Client: A phenylalanine sits in a loop near the tail of my target, the bacterial thiamine biosynthesis protein ThiS, and my minibinder packs against it.

The target: MAGSSAGGLPAGPGFATFSAMAATIAIEVNGERREVPAPATVADLLARIGLDPRKVAVERNLEIVPRSTYATTALAAGDRLEIVHFIGGG

The starting binder: ELFDIVELPSVSRSMGALGLALIRDGEVIGYFEIMRSRGRYHVEFLDANGNLLREYVNLSKDEAREIFDEVMELHRRFAEEFEDEIFDF

Folding the sequences together gives this model.
């Protein structure tokens, strides 16, 4: 693991886990825990997990997230998301 | 301007969702989507590429049904089939 932490950890056959300097938050997506970098929007989450925002619907904390707001809806630690795929030929 | 309707499969634990592909002459011309959570409804129309054409947010059941009925007027057969699926529990 390439880290920029100076002086503490040699590069060797055993590697040390470095703490990320960027914050992460823990959320739940479709019943499964996920950690994502913060700050993040719904759009950022969809891109990270490889989902096309044109083919999904998103509920956050039991409220539907309007598609037009995916890029401006900030995620917070403890958010519970349900993502529905509309599986089709399109 | 009548069109055929094909339901898109979906799976959700807490959100009710109904997605329809609107088809004319064998081609998808758009999508119509209804989502429901905690008694509030969200309705979207998308073009064939999935770009949002119109959305209605935070609708009551009656408001969502009115929009649904307008879409189904163009394809009367499916209105009776899908109305109970999304609006009745």
């Amino acid at each position: 693991m390439a880290g920029s932490s100076a002086g503490g950890l040699p590069a060797g056959p055993g590697f040390a886990t470095f703490s990320a300097m960027a914050a992460t938050i823990a959320i739940e997506v479709n019943g499964e825990r996920r950690e994502v970098p913060a700050p993040a929007t719904v759009a950022d989450l969809l891109a990270r997990i490889g989902l096309d925002p044109r083919k999904v619907a998103v509920e956050r904390n039991l409220e539907i997230v309007p598609r037009s707001t995916y890029a401006t809806t900030a995620l917070a630690a403890g958010d519970r998301l349900e993502i529905v795929h509309f599986i089709g030929g399109g | 301007e009548l069109f055929d309707i094909v339901e898109l499969p979906s799976v959700s634990r807490s959100m009710g969702a109904l997605g329809l592909a609107l088809i004319r002459d064998g081609e998808v011309i758009g999508y119509f989507e209804i989502m429901r959570s905690r008694g509030r409804y969200h309705v979207e129309f998308l073009d064939a590429n999935g770009n949002l054409l119109r959305e209605y947010v935070n609708l009551s059941k009656d408001e969502a049904r009115e929009i649904f009925d307008e879409v189904m007027e163009l394809h009367r057969r499916f209105a009776e089939e899908f109305e109970d699926e999304i609006f009745d529990f």

Consultant: That is the target's Phe86, near its hydrophobic Ala57, Ile64 and Val84 and charged Glu59 and Arg67. All structures and binding effects here are computed estimates, untested by experiment. Edited residues are the binder's, and the partners they touch are the target's.

Client: What about proline in place of Glu33 and leucine in place of Gly50? The glutamate, on a strand, pairs with Arg67 and touches Phe86; the loop glycine grazes Arg54.

Consultant: The pair is predicted to improve binding, giving a new working design. Pro33 keeps only the Phe86 contact, while Leu50 packs against Arg54, Lys55 and Ile87. Added packing may outweigh the lost salt bridge, though neither edit is isolated.

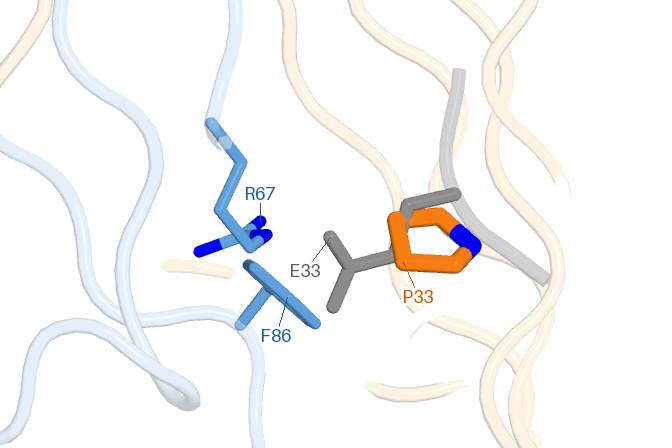
Proline in place of Glu33 near Arg67 and Phe86, with the old side chain gray, the new orange and target residues blue. Here and below, any dashes link polar atoms that lie close in one sampled model; the description keeps to bonds found in a majority of the models.

Client: Proline in place of Arg13, a loop residue brushing Glu82?

Consultant: Predicted binding is essentially unchanged, so Arg13 stays. Proline's contact is equally faint.

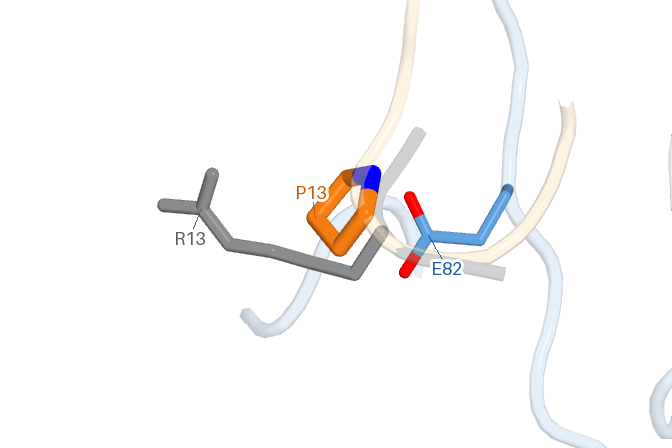
Proline in place of Arg13, beside Glu82.

Client: Aspartate in place of Ser37? This strand serine hydrogen-bonds to Glu59 and the Leu62 backbone, and touches Ile64.

Consultant: The design is far less likely to bind, by the model, and has no reliable placement. Aspartate probably removes a hydrogen-bond donor while repelling Glu59.

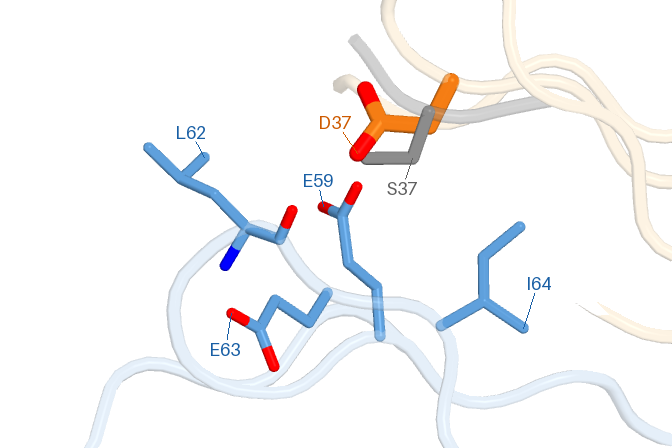
Aspartate in place of Ser37, with Glu59, Leu62 and Ile64.

Client: Glutamine in place of Met15, which reaches from a loop across Ala57, Val58, Glu59, Ile64 and Val84?

Consultant: It is predicted to bind more weakly. Glutamine retains only Val84, and the binder's Ser14 and Asn49 lose their hydrogen bonds. A polar amide seems ill suited to this largely hydrophobic patch.

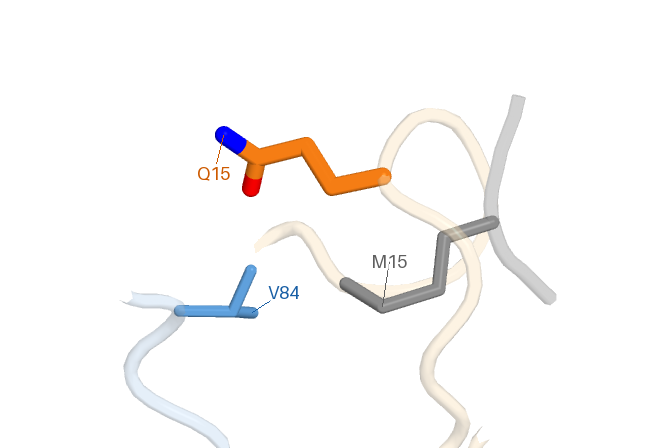
Glutamine in place of Met15 near Val84, with the old binder overlaid on the new pose.

Client: Alanine in place of Arg40, on a strand and just skimming Ile64?

Consultant: That is predicted to be tolerated, without gain, and is not kept. Alanine makes no lasting contact, but there is little to lose.

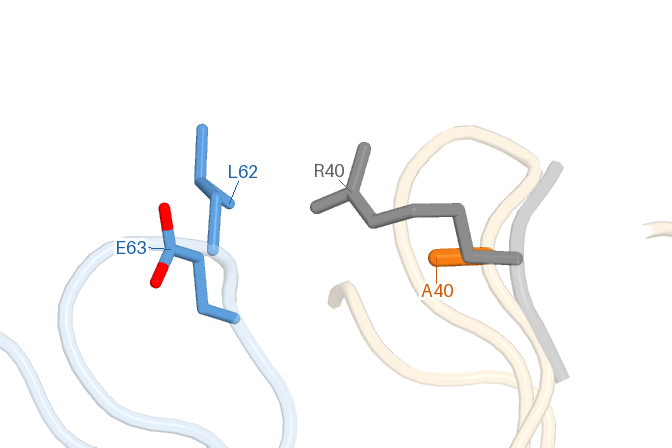
Alanine in place of Arg40, near Leu62 and Glu63.

Client: Arginine in place of both Leu8 and Glu44? The loop leucine rests on Phe86; the strand glutamate forms a salt bridge with Arg67.

Consultant: Together they are predicted to impair binding. The binder sits differently, with Arg8 disengaged and Arg44 reaching Glu59, Ile64 and the Leu62 backbone. Charge reversal beside Arg67 could drive the shift, but lost leucine packing may contribute.

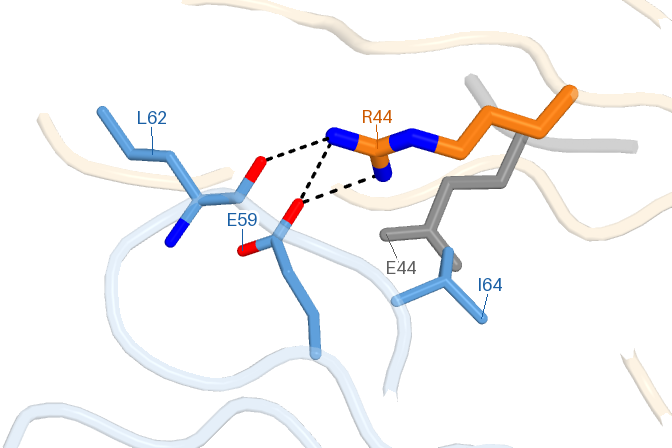
Arginine in place of Glu44, with Glu59, Leu62 and Ile64, and the old binder overlaid on the new pose.

Client: Lysine in place of Arg65, a helix residue with no steady partner?

Consultant: The model sees no real difference, and the working design stands. Lysine also stays clear of the target.

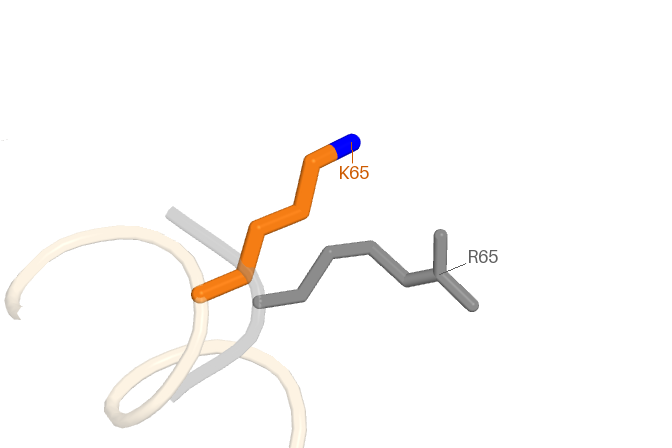
Lysine in place of Arg65, with no target residue close enough to show.

Client: Glycine in place of Leu46 and histidine in place of Glu55, both on strands? Leu46 grazes Arg54. Glu55 touches Pro66 and hydrogen-bonds to the Arg67 and Ser68 backbone and to Ser68's side chain.

Consultant: This is predicted to be severely damaging, leaving no dependable pose. A carboxylate suits backbone amides at the start of a helix, and histidine probably cannot substitute. Glycine may also loosen its strand.

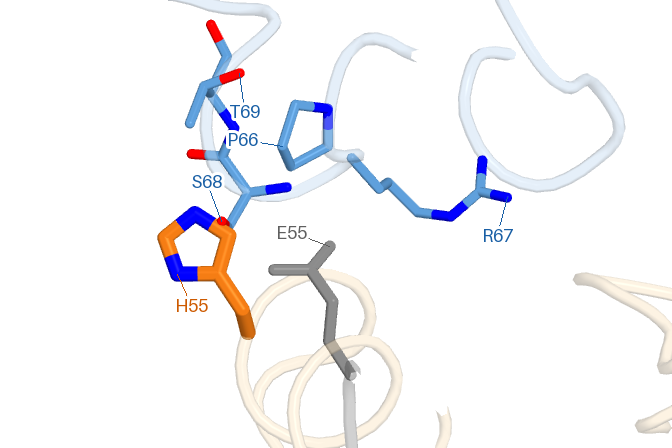
Histidine in place of Glu55, overlaid on the earlier pose beside Pro66, Arg67 and Ser68.

Client: Isoleucine in place of Met15, on that hydrophobic patch?

Consultant: Binding is predicted to hold level, so methionine remains. Isoleucine covers Ala57, Glu59 and Val84, apparently enough nonpolar contact despite missing Val58 and Ile64.

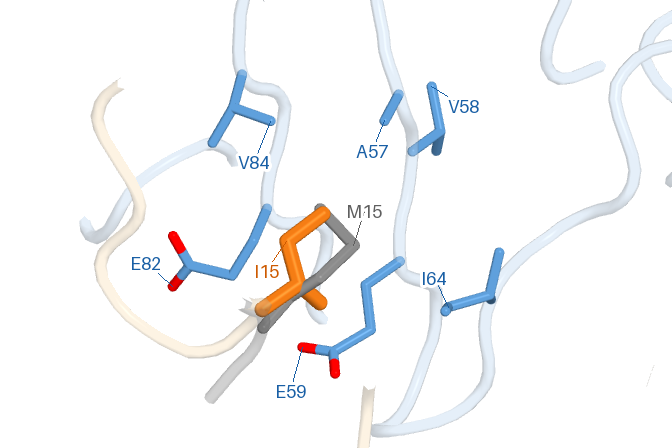
Isoleucine in place of Met15, with Ala57, Val58, Glu59, Ile64 and Val84.

Client: Glutamate in place of Ser14, the loop serine hydrogen-bonded to Glu59?

Consultant: Weaker binding is predicted. Glu14 loses that bond and lies against Glu82, presumably an uncomfortable spot for another acid.

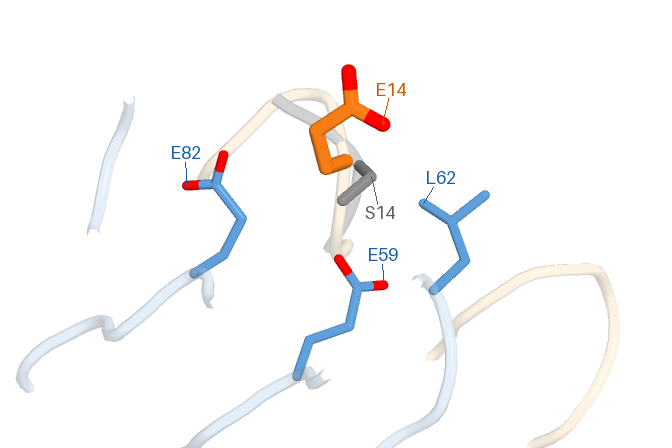
Glutamate in place of Ser14, near Glu59 and Glu82.

Client: Glutamine in place of Met15 with isoleucine in place of Glu55, changing the residues on the hydrophobic patch and at the helix start?

Consultant: Binding becomes much less likely, by the model, with no convincing pose. The drop exceeds glutamine's alone, plausibly because isoleucine's side chain cannot accept hydrogen bonds.

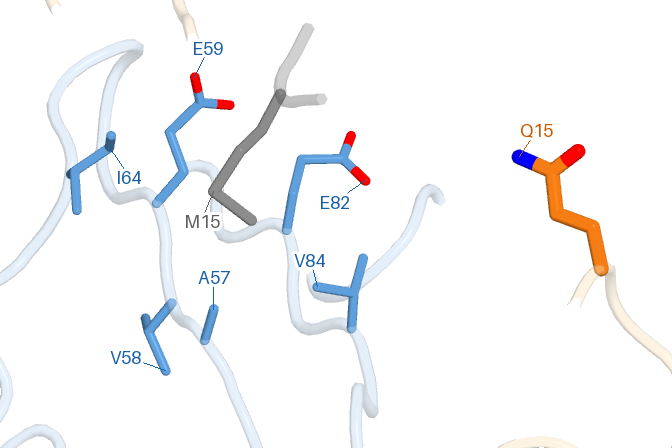
Glutamine in place of Met15, overlaid on the earlier pose near Ala57, Ile64 and Val84.

Client: Leucine in place of Tyr31, a strand residue against Ile87, and tyrosine in place of Glu55, which holds the Arg67 and Ser68 backbone?

Consultant: The combination is predicted to impair binding greatly, and its placement is uncertain. I suspect the missing carboxylate, although Leu31 may share responsibility.

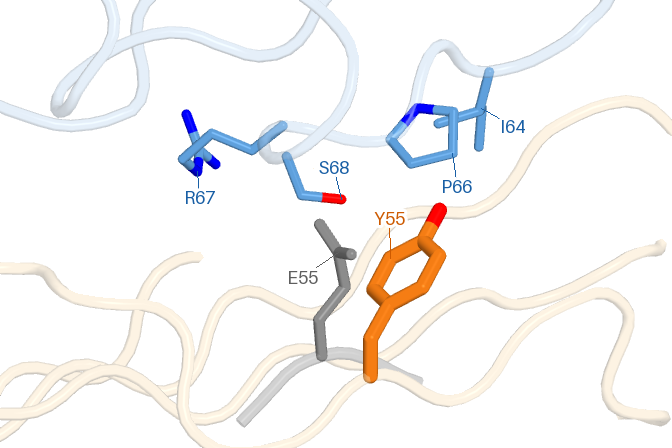
Tyrosine in place of Glu55, near Pro66, Arg67 and Ser68.

Client: Aspartate in place of Ser14 and isoleucine in place of Met15, where both old residues touch Glu59?

Consultant: This design is predicted to bind more weakly. Asp14 hardly reaches Glu59, and Ile15 keeps just Glu59 and Val84. Since isoleucine alone is neutral, the acid is the likelier cause.

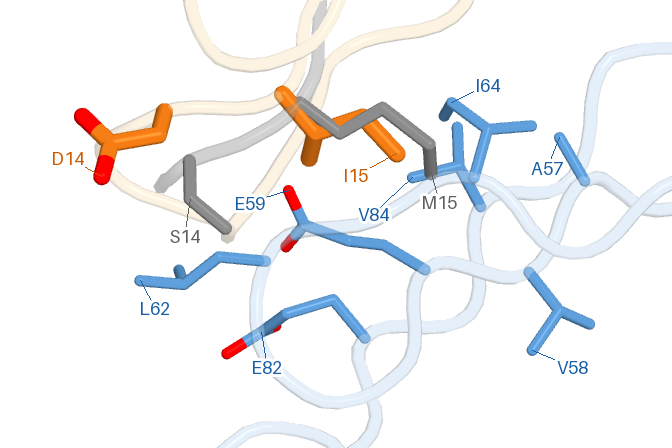
Aspartate in place of Ser14 and isoleucine in place of Met15, near Glu59, Glu82 and Val84.

Client: Alanine in place of Met35, which lies along a strand over Ala57 and Ile64, and arginine in place of Glu44, Arg67's partner?

Consultant: The predicted damage is large, and no trustworthy pose emerges. Reduced hydrophobic cover and repulsion from Arg67 could both matter.

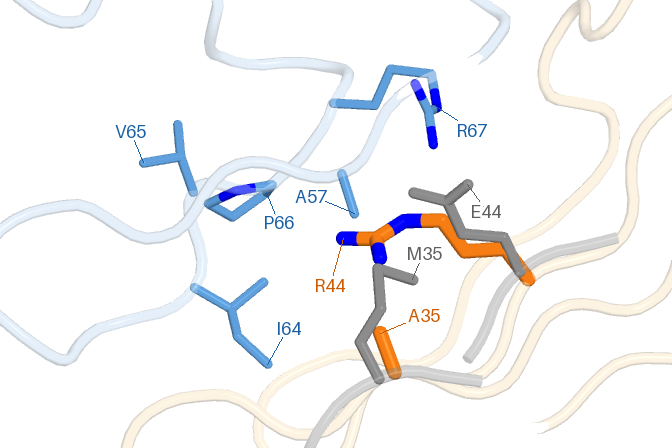
Alanine in place of Met35 and arginine in place of Glu44, overlaid on the earlier pose with Ala57, Ile64 and Arg67.

Client: Leucine in place of Arg38, a loop residue against Leu62, and methionine in place of Glu55 at the helix start?

Consultant: By the model, it is far less likely to bind, with no settled position. Every replacement of Glu55 fares this way, suggesting its hydrogen bonds matter, though each comes with another edit.

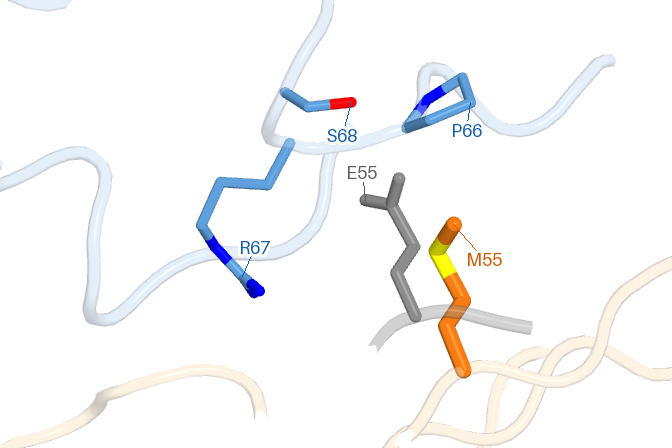
Methionine in place of Glu55, beside Pro66, Arg67 and Ser68.

Client: Threonine in place of Tyr31, which leans on Ile87?

Consultant: This is predicted to be advantageous and becomes the working design. Thr31 packs against Phe86, while the binder's Ser10 gains a hydrogen bond to the His85 backbone and Met15 reaches Glu82. The smaller side chain may let this edge settle closer.

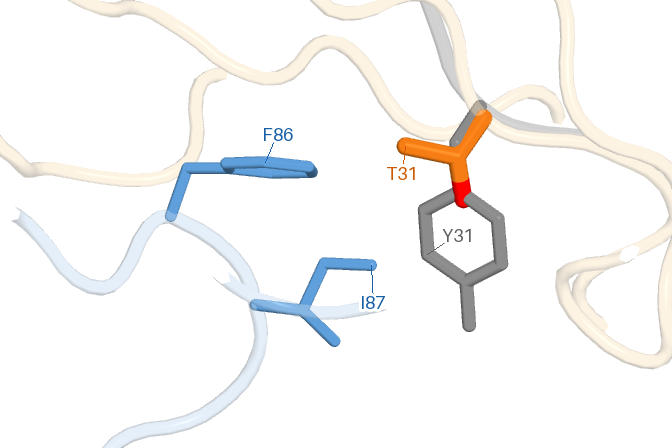
Threonine in place of Tyr31, with Phe86 and Ile87.

Client: Aspartate in place of Ser10 and histidine in place of Met15? The loop serine touches Val84 and bonds to His85; methionine spans Ala57, Val58, Glu59, Glu82 and Val84.

Consultant: Much weaker binding is predicted. Asp10 only brushes His85, His15 hydrogen-bonds to Glu82 but leaves the hydrophobic patch, and the binder's Ser14 releases Glu59. The new polar contact seems poor compensation.

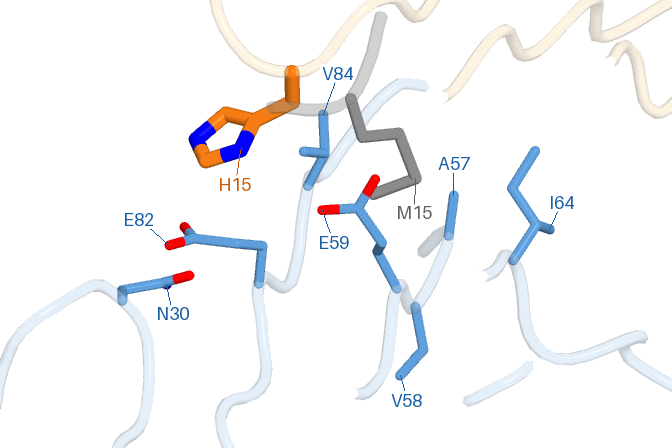
Histidine in place of Met15, with Ala57, Glu59, Glu82 and Val84.

Client: Aspartate in place of Ser10 again, with leucine in place of Met15, starting from those same contacts?

Consultant: It is predicted to bind more tightly, and both edits enter the working design. Asp10 has no stable partner, while Leu15 keeps methionine's contacts and adds Ile64. Only position 15 differs from the previous design, so leucine outperforms histidine, probably through hydrophobic fit. Aspartate's own effect is unresolved.

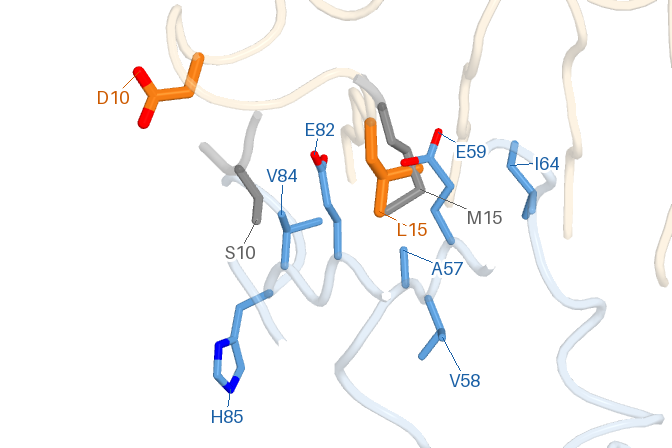
Leucine in place of Met15 and aspartate in place of Ser10, near Ala57, Ile64, Val84 and His85.

Client: Aspartate in place of Glu44, which packs against Arg67 and pairs with its charge?

Consultant: The edit is predicted to improve binding and is kept. Asp44 preserves the salt bridge without the packing, and the binder's Glu55 now also packs against Ser68. A shorter acid may allow closer seating, though the contacts don't establish why.

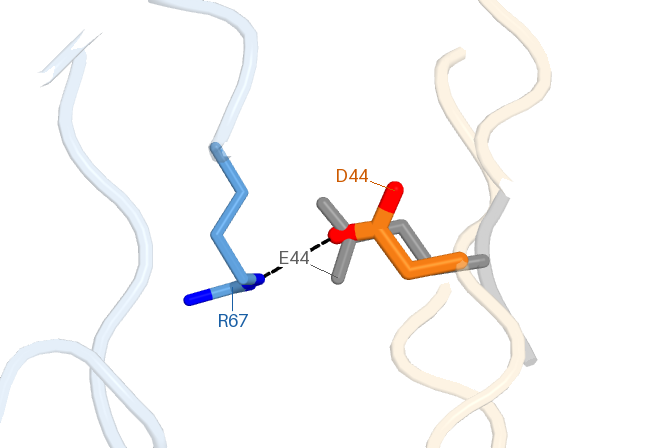
Aspartate in place of Glu44, beside Arg67.

Client: Which design is best overall?

Consultant: That last one, carrying Asp10, Leu15, Thr31, Pro33, Asp44 and Leu50. It is predicted to bind far more tightly than the start, with a confidently modeled interface.

Its sequence: ELFDIVELPDVSRSLGALGLALIRDGEVIGTFPIMRSRGRYHVDFLDANLNLLREYVNLSKDEAREIFDEVMELHRRFAEEFEDEIFDF

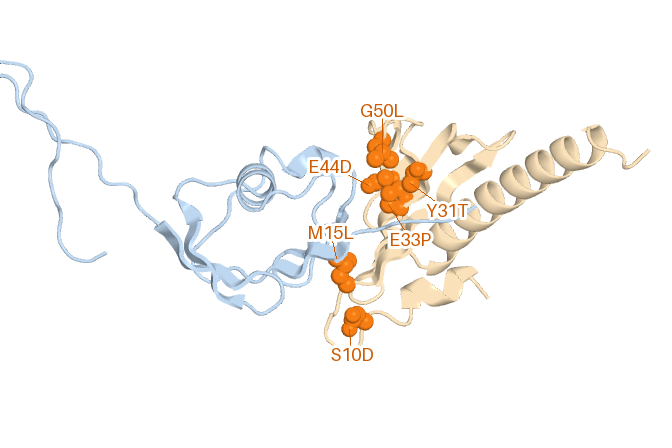
The final complex, with the target pale blue, the binder pale orange and side chains that differ from the start as orange spheres.

Client: What does this target want from a binder?

Consultant: The predictions favor nonpolar cover over the target's Ala57, Ile64 and Val84, supplied by the binder's Leu15 and Met35. They favor small hydroxyls at binder positions 14 and 37 for Glu59, a short acid at 44 for Arg67, and glutamate at 55 for the Arg67 and Ser68 backbone. Compact Thr31 and Pro33 meet the target's Phe86, and Leu50 lies against its Arg54 and Lys55.

They disfavor acids at 14 or 37 and glutamine or histidine at 15. On the evidence of paired edits only, they also count against arginine at 44, trimming Met35 and replacing Glu55.